Nanobody design against a ubiquitin-related protein from Mycena

The target is a ubiquitin-related protein from Mycena, possibly one domain of it, with the sequence: MSAASGEDVKPDVSKIHITVEFNGIQTTFLTKKNKPLFKVLNTFCEKIGVDRKTVKFNFEGVNIRGEETTAEELGIEDGDVIDGQIFQEGGCCLVI

The starting binder is a nanobody, numbered sequentially along its chain: EVQLVESGGGLVQAGGSLRLSCVASGIIVENNRMAWYRQPPGNERDWVATIAGDRTNYADSVKGRFTVSRDNAKNTLYLQMNSLEPEDTATYYCWDFNNPIWGQGTLVTVSS

Structure prediction before any mutation:
């Protein structure tokens, strides 16, 4: 007979589920709200085989750029989605 | 040109209150995702609060004591700080996630 189980394990309230979406591909990450999002985004790109530099990630119209930007800073909540899009290849000829 | 100018800092006793202002030009505060950060002496810059539309979000260390708000007619962001503690001593900065540029900051010193 097994002992009573599972009662002392609670979800870490500092962790949230964030879904990253790109080109119809979605991956959900469990991460602490105070950890840099760039780690989640890099892991996503590695998993789907794209170069991190070719994708821009946005949350509600804000490009996520900083190495240290966290979900809590942006107000990302559990179950929210970060949208990835191809960085526009010929969109800007800033070098000219 | 985008400018963010913080003011309202000063010396205050523990348990006191202070309201910081951030006057913005070159952006429309109402339309942007705005935040307050602080840098304690000798430490890294820490996130304090974010406001976007009608949503606000706070660092756990200030939740219930600080309130971020804005006055759209004045294009100004505010941070109301209540029940101040010595640990709140820092230079406070406003931040615009849509146009990432730092202001000069305003120093808040909380004495015990």
């Amino acid at each position: 007979m097994s002992a009573a189980s599972g009662e002392d394990v609670k979800p870490d309230v500092s962790k949230i589920h964030i879904t990253v979406e790109f080109n119809g591909i979605q991956t959900t990450f469990l991460t602490k709200k105070n950890k840099p999002l760039f780690k989640v985004l890099n892991t996503f790109c590695e998993k789907i085989g794209v170069d991190r530099k070719t994708v821009k990630f946005n949350f509600e119209g804000v490009n996520i750029r900083g190495e240290e930007t966290t979900a809590e800073e942006l107000g990302i909540e559990d179950g929210d989605v970060i949208d990835g899009q191809i960085f526009q290849e010929g969109g800007c000829c800033l070098v000219i | 040109e985008v400018q963010l100018v913080e003011s309202g800092g000063g010396l205050v006793q523990a348990g006191g209150s202070l309201r910081l202002s951030c006057v913005a030009s070159g952006i429309i505060v109402e339309n942007n995702r705005m935040a307050w950060y602080r840098q304690p002496p000798g430490n890294e810059r820490d996130w304090v609060a974010t406001i976007a539309g009608d949503r606000t979000n706070y660092a756990d260390s200030v939740k219930g004591r600080f309130t971020v708000s804005r006055d759209n007619a004045k294009n100004t962001l505010y941070l109301q700080m209540n029940s101040l503690e010595p640990e709140d001593t820092a230079t406070y900065y406003c931040w615009d996630f849509n146009n990432p540029i730092w202001g000069q900051g305003t120093l808040v010193t909380v004495s015990s």

All structures and binding outcomes here are computer predictions, not measurements.

The first candidate is T50N. The binder's Thr50, in CDR2, hydrogen-bonds to the backbone of the target's Glu73. Versus the starting design, the T50N variant is predicted to be a much weaker binder. It yields no reliable bound structure, so its contacts cannot be read. Asparagine is also polar, but its longer reach may not suit a bond made so close to the target's main chain.

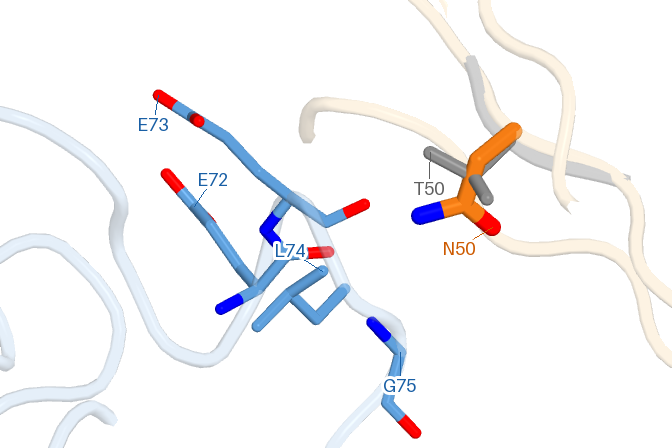
T50N laid onto the earlier design's pose near the target's Glu73 and Leu74, with the old side chain in gray, the new one in orange and target residues in blue. In every panel, a dashed line is a polar contact in that particular model; some don't hold up in repeat predictions, and the text doesn't count them.

R33K changes CDR1, where Arg33 rests against the target's Phe59, Val62 and Leu74, forms a salt bridge with Glu60 and hydrogen-bonds to the Leu74 backbone. With R33K, the modelled interaction is undermined, and the binder's placement becomes uncertain. Lysine keeps the charge but lacks arginine's flat guanidinium group, which can probably serve the acid and the backbone at once.

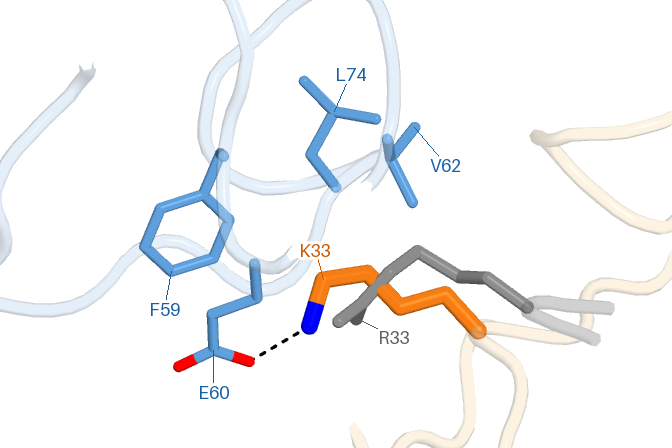
R33K beside the target's Phe59, Glu60, Val62 and Leu74.

R33Q/F97Y alters that same arginine along with Phe97 in CDR3, which lies against the target's Val62, Glu73 and Leu74. Against the target, this variant is predicted to perform far worse than the starting design. No dependable pose emerges. Glutamine cannot form a salt bridge, and tyrosine brings a hydroxyl to a partly nonpolar patch, but their effects cannot be separated.

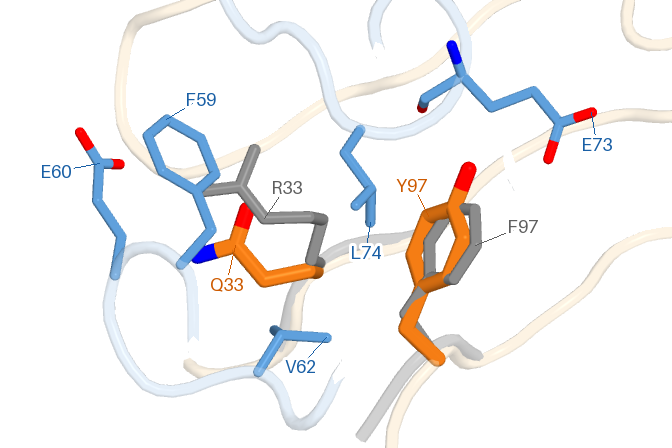
R33Q/F97Y laid onto the earlier design's pose, with the target's Phe59, Glu60, Val62, Glu73 and Leu74.

T50S returns to the threonine that bonds to the target's Glu73 backbone. If T50S is engineered into this binder, the target is expected to find it a looser partner. The complex is again too uncertain to interpret. Serine retains the hydroxyl, so threonine's methyl group may matter too, perhaps by holding that hydroxyl in position.

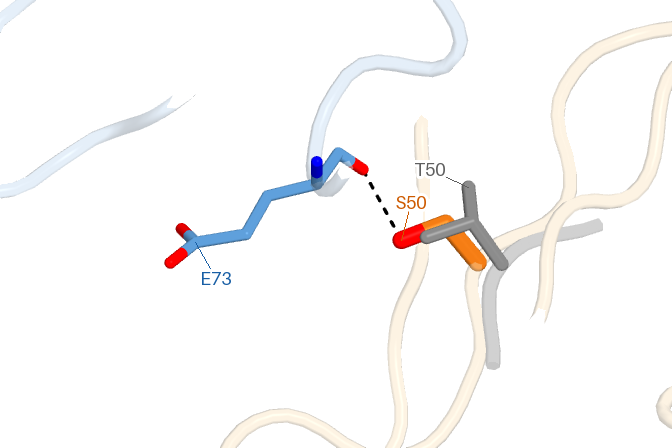
T50S next to the target's Glu73.

F97W/P100G makes two mutations in CDR3. Phe97 contacts the target's Val62, Glu73 and Leu74, while Pro100 only grazes its Arg65. Versus the starting design, this variant is predicted to be the stronger binder, and both mutations are carried forward. Trp97 keeps the phenylalanine's partners, adds Thr69 and bonds through its own backbone to Arg65. Gly100 still only brushes Arg65, and the binder's Asn57 loses a hydrogen bond to the Glu72 backbone. The larger ring plausibly covers more surface, though this candidate cannot divide the credit.

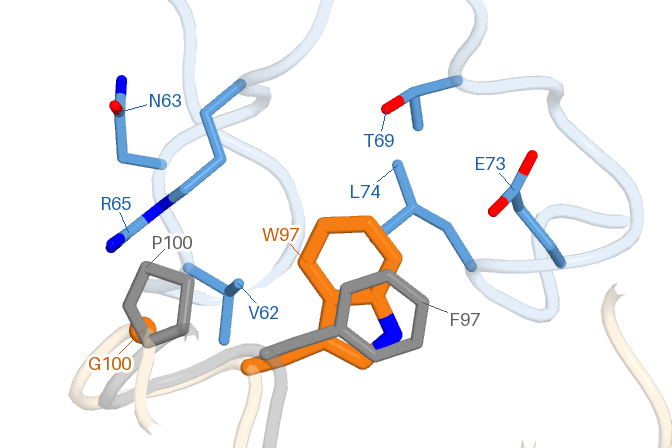
F97W/P100G with the target's Val62, Arg65, Thr69, Glu73 and Leu74.

R33K/G100R replaces the arginine that links the target's Glu60 and Leu74, and the glycine at the edge of its Arg65. With this pair, the predicted interaction is severely undermined relative to the best design so far. There is no trustworthy pose. R33K was already unfavorable alone, and Arg100 might add repulsion from the target's Arg65, although that mutation is not isolated.

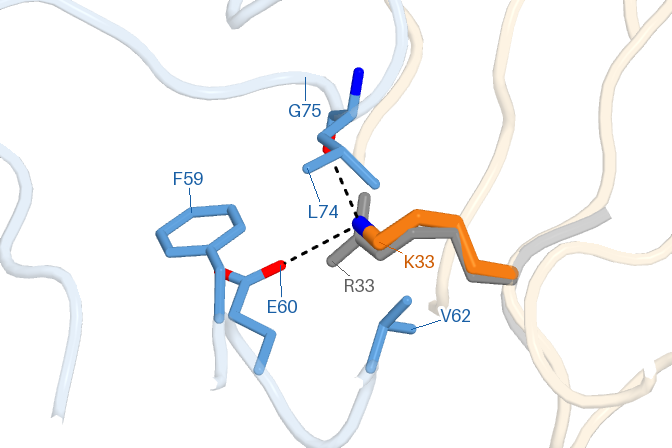
The R33K mutation of this pair, near the target's Phe59, Glu60, Val62 and Leu74.

T56I changes a CDR2 residue that has no lasting contact with the target. In the predictions, the T56I variant performs better than the best design so far, and it takes over that role. Ile56 makes no lasting contact either, but the neighboring Asn57 gains a hydrogen bond to the target's Glu77. The effect may be indirect, through the shape of the loop, since contacts at position 56 do not explain it.

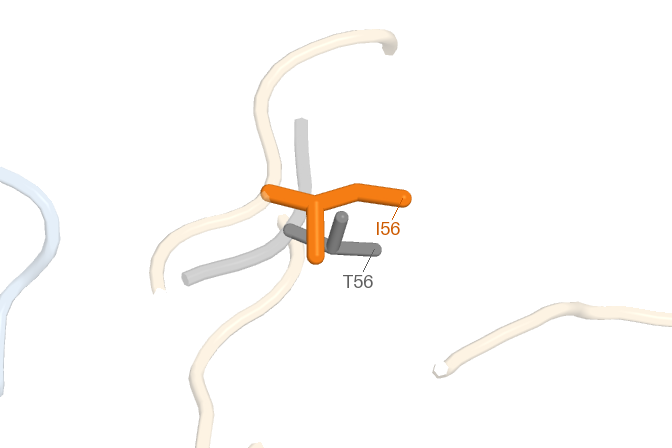
T56I, with no target residue close enough to be drawn.

R55A shortens a nearby CDR2 side chain. In the current design, Arg55 lies along the target's Glu77, forms salt bridges with Glu77 and Asp80, and hydrogen-bonds to the Gly75 backbone. If R55A is introduced, the target is expected to find the binder a much looser partner. Ala55 keeps no steady contact, and the binder's Asn57 comes away from Gly75. A long, positive side chain appears to anchor the loop on this acidic patch.

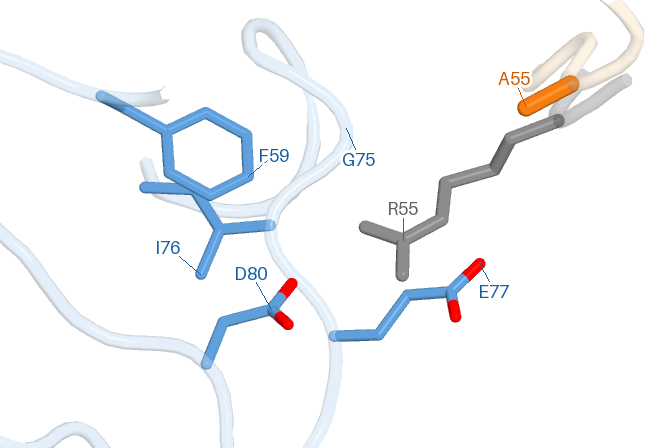
R55A beside the target's Gly75, Glu77 and Asp80.

T50V exchanges the hydroxyl of Thr50, the residue bonded to the target's Glu73 backbone, for a methyl group. Versus the best design so far, the T50V variant is predicted to be the weaker binder. Val50 nestles against Glu73 and Leu74, but the hydrogen bond is gone. The binder's Arg33 also loses Val62, and its Asn57 loses Gly75 and Glu77. Taken with serine and asparagine, this suggests that the site needs both threonine's compact branched shape and its hydroxyl.

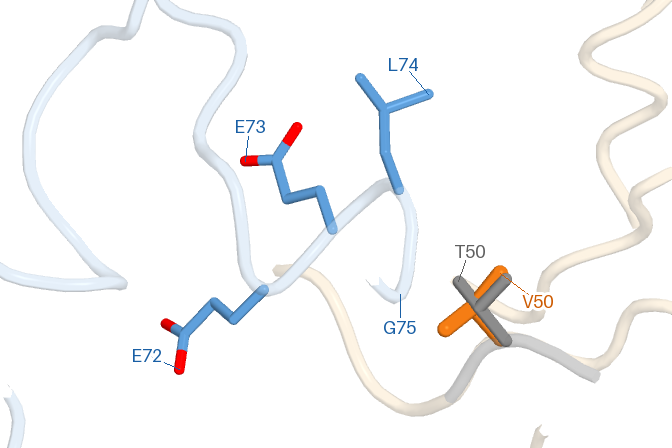
T50V with the target's Glu72, Glu73, Leu74 and Gly75.

R55P puts proline in place of the arginine that engages the target's Gly75, Glu77 and Asp80. Due to R55P, the computed interaction is greatly weakened. Pro55 just skims Glu77, and the binder's Asn57 loses its contacts with Gly75 and Glu77. Proline may distort the loop, but the missing charge and reach, as with alanine, could be explanation enough.

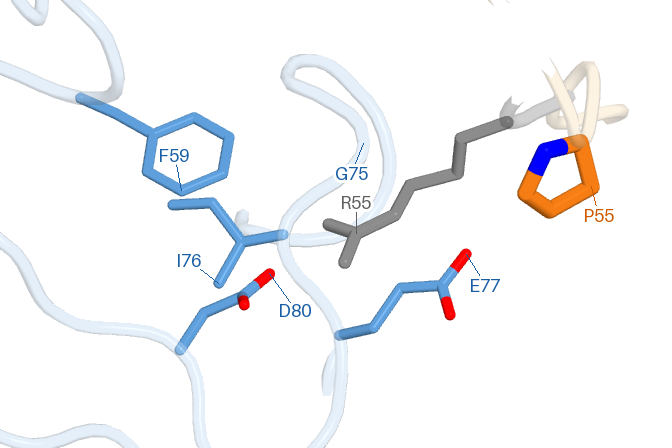
R55P near the target's Gly75, Glu77 and Asp80.

R55Y offers an aromatic ring where Arg55 pairs with the target's Glu77 and Asp80. Against the target, this variant is predicted to perform far worse than the best design so far. Tyr55 touches Gly75 and Glu77 and hydrogen-bonds to the Glu72 backbone. Both salt bridges disappear, however, as do the contacts of the binder's Asn57 with Gly75 and Glu77 and of its Arg33 with Val62. Bulk and a neutral hydrogen bond seem a poor substitute for charge pairing.

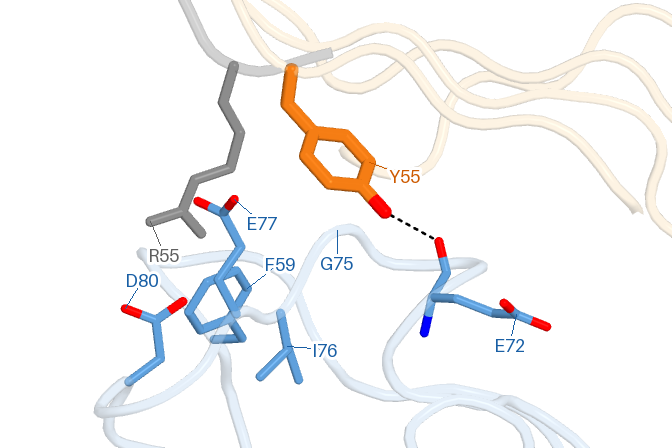
R55Y with the target's Glu72, Gly75, Glu77 and Asp80.

R33N/R55Q swaps two arginines for neutral amides. Arg33 pairs with the target's Glu60, and Arg55 with its Glu77 and Asp80. If both mutations are made, the target is expected to find the binder a far looser partner. No convincing bound arrangement is found. Amides can donate hydrogen bonds but cannot offset these acids, which is a likely cause, though each mutation's share is unknown.

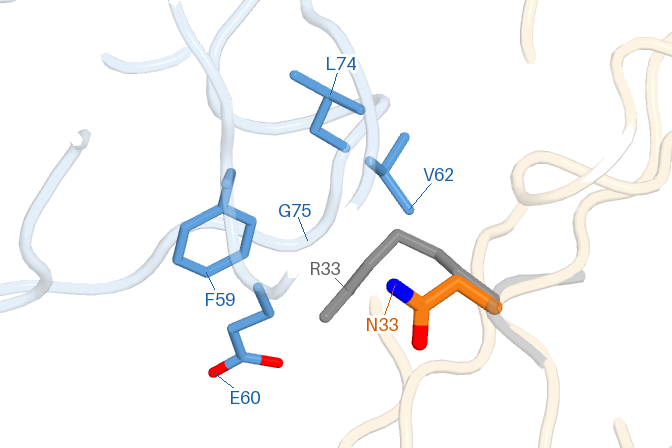
The R33N mutation of this pair laid onto the earlier design's pose, near the target's Phe59, Glu60, Val62 and Leu74.

W97F restores the original residue at position 97. Trp97 currently covers the target's Val62, Thr69, Glu73 and Leu74 and hydrogen-bonds to the Glu73 backbone. Versus the best design so far, the W97F variant is predicted to bind more weakly. Phe97 keeps Glu73 and Leu74 but loses Val62, Thr69 and that hydrogen bond. New backbone bonds from the binder's Phe97 and Asn98 to Arg65, and a contact from its Tyr37 to Glu73, do not compensate. This isolates a benefit of tryptophan, probably its broader ring and its NH donor.

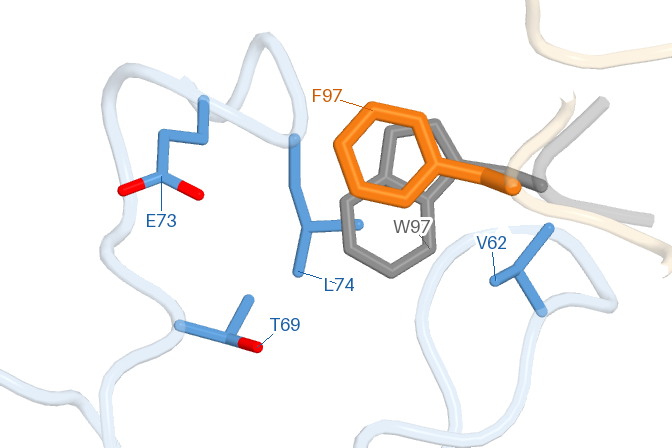
W97F against the target's Val62, Thr69, Glu73 and Leu74.

R33K/R55I changes the arginine at the target's Glu60 and Leu74 together with the one at its Glu77 and Asp80. With R33K/R55I, the modelled interaction is heavily undermined, and the binder has no well-defined position. The result fits the earlier single mutations at both sites: lysine appears to be an inadequate stand-in at 33, and isoleucine offers no charge at 55.

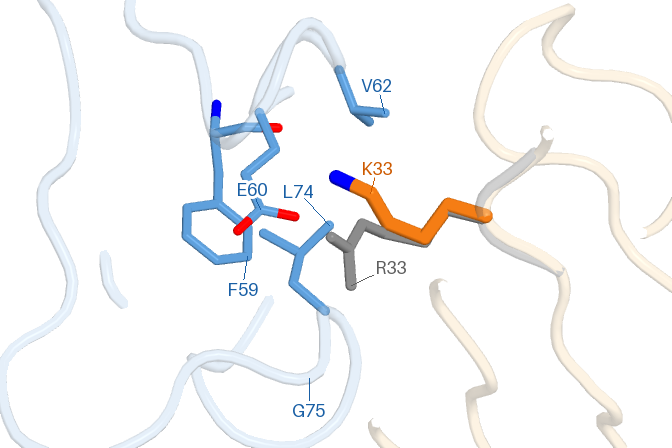
The R33K mutation of this pair laid onto the earlier design's pose, with the target's Phe59, Glu60, Val62 and Leu74.

G100Y adds a side chain in CDR3, where Gly100 now has no consistent contact with the target. The G100Y variant is predicted to perform better than the best design so far, and the mutation is kept. Tyr100 lies against the target's Arg65 and hydrogen-bonds to the backbone of Asn63 and Arg65, while the binder's Tyr37 picks up a contact with Glu73. Tyrosine probably extends the interface onto a loop that glycine could not hold, since an aromatic ring sits well against arginine and the exposed main chain offers polar partners.

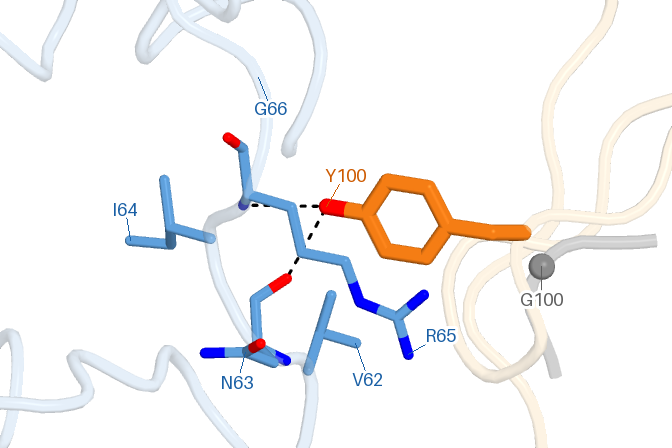
G100Y beside the target's Asn63, Ile64 and Arg65.

R33L places a nonpolar residue where Arg33 touches the target's Phe59, Val62 and Leu74 and bonds to Glu60 and the Leu74 backbone. If R33L is engineered in, the target is expected to find the binder a looser partner. Leu33 preserves the nonpolar contacts but forms neither polar bond. The binder's Thr50 gains packing against Glu73, while its Tyr37 loses Glu73 and its Asn57 loses Gly75 and Glu77. Leucine seems to supply only the packing role, and lysine's earlier result suggests that charge alone is also insufficient.

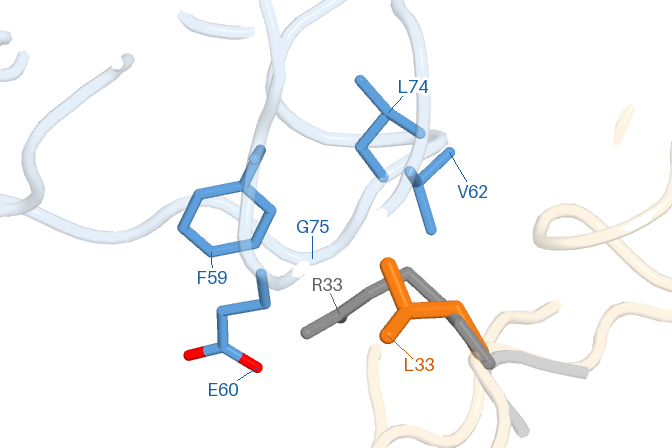
R33L with the target's Phe59, Glu60, Val62 and Leu74.

R55Y is tried again, now with Tyr100 present, replacing the arginine that binds the target's Gly75, Glu77 and Asp80. Versus the best design so far, this variant is predicted to be a much weaker binder. Tyr55 rests on Gly75 and Glu77 with no salt bridge or hydrogen bond. The binder's Asn57 again loses Gly75 and Glu77, and its Tyr37 loses Glu73. The added CDR3 contacts apparently do not relieve the need for arginine here.

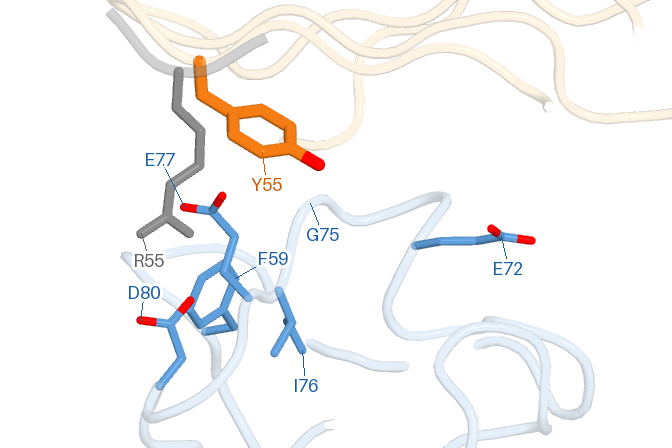
R55Y near the target's Glu72, Gly75, Glu77 and Asp80.

The best design overall carries T56I/F97W/P100Y relative to the start. It has a confidently modelled interface and is predicted to bind far better than the starting nanobody. Its sequence is: EVQLVESGGGLVQAGGSLRLSCVASGIIVENNRMAWYRQPPGNERDWVATIAGDRINYADSVKGRFTVSRDNAKNTLYLQMNSLEPEDTATYYCWDWNNYIWGQGTLVTVSS

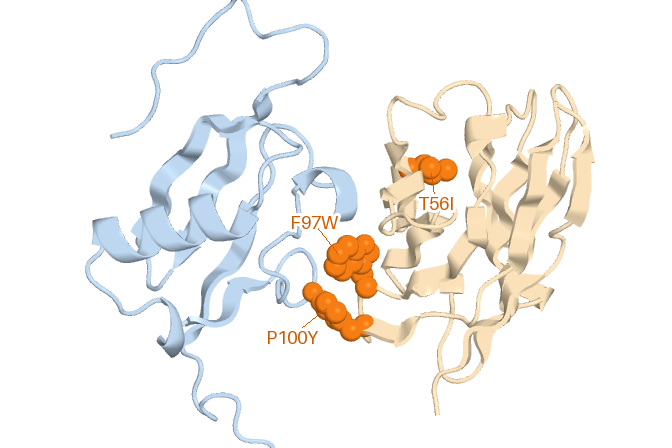
The whole final complex, with the target in pale blue, the binder in pale orange and the side chains that differ from the start as orange spheres.

The predictions favor a binder that meets this target's acids with arginines and bonds to its exposed backbone. Arg33 combines packing on the target's Phe59, Val62 and Leu74 with a salt bridge to Glu60, and Arg55 pairs with Glu77 and Asp80. Between these patches, position 50 favors threonine, small, branched and able to bond to the Glu73 backbone. In CDR3, the predictions favor large aromatics that also form hydrogen bonds: tryptophan at 97 over the target's Val62, Thr69, Glu73 and Leu74, and tyrosine at 100 against its Asn63 and Arg65. Isoleucine is preferred to threonine at 56, probably indirectly. The binder's Tyr37, Trp47 and Asn57 also contact the target, but were never varied.

The predictions argue against uncharged residues at 55, lysine or leucine at 33, serine, valine or asparagine at 50, and a return to phenylalanine at 97. On this surface, they disfavor keeping a residue's packing at the cost of its salt bridges or backbone hydrogen bonds.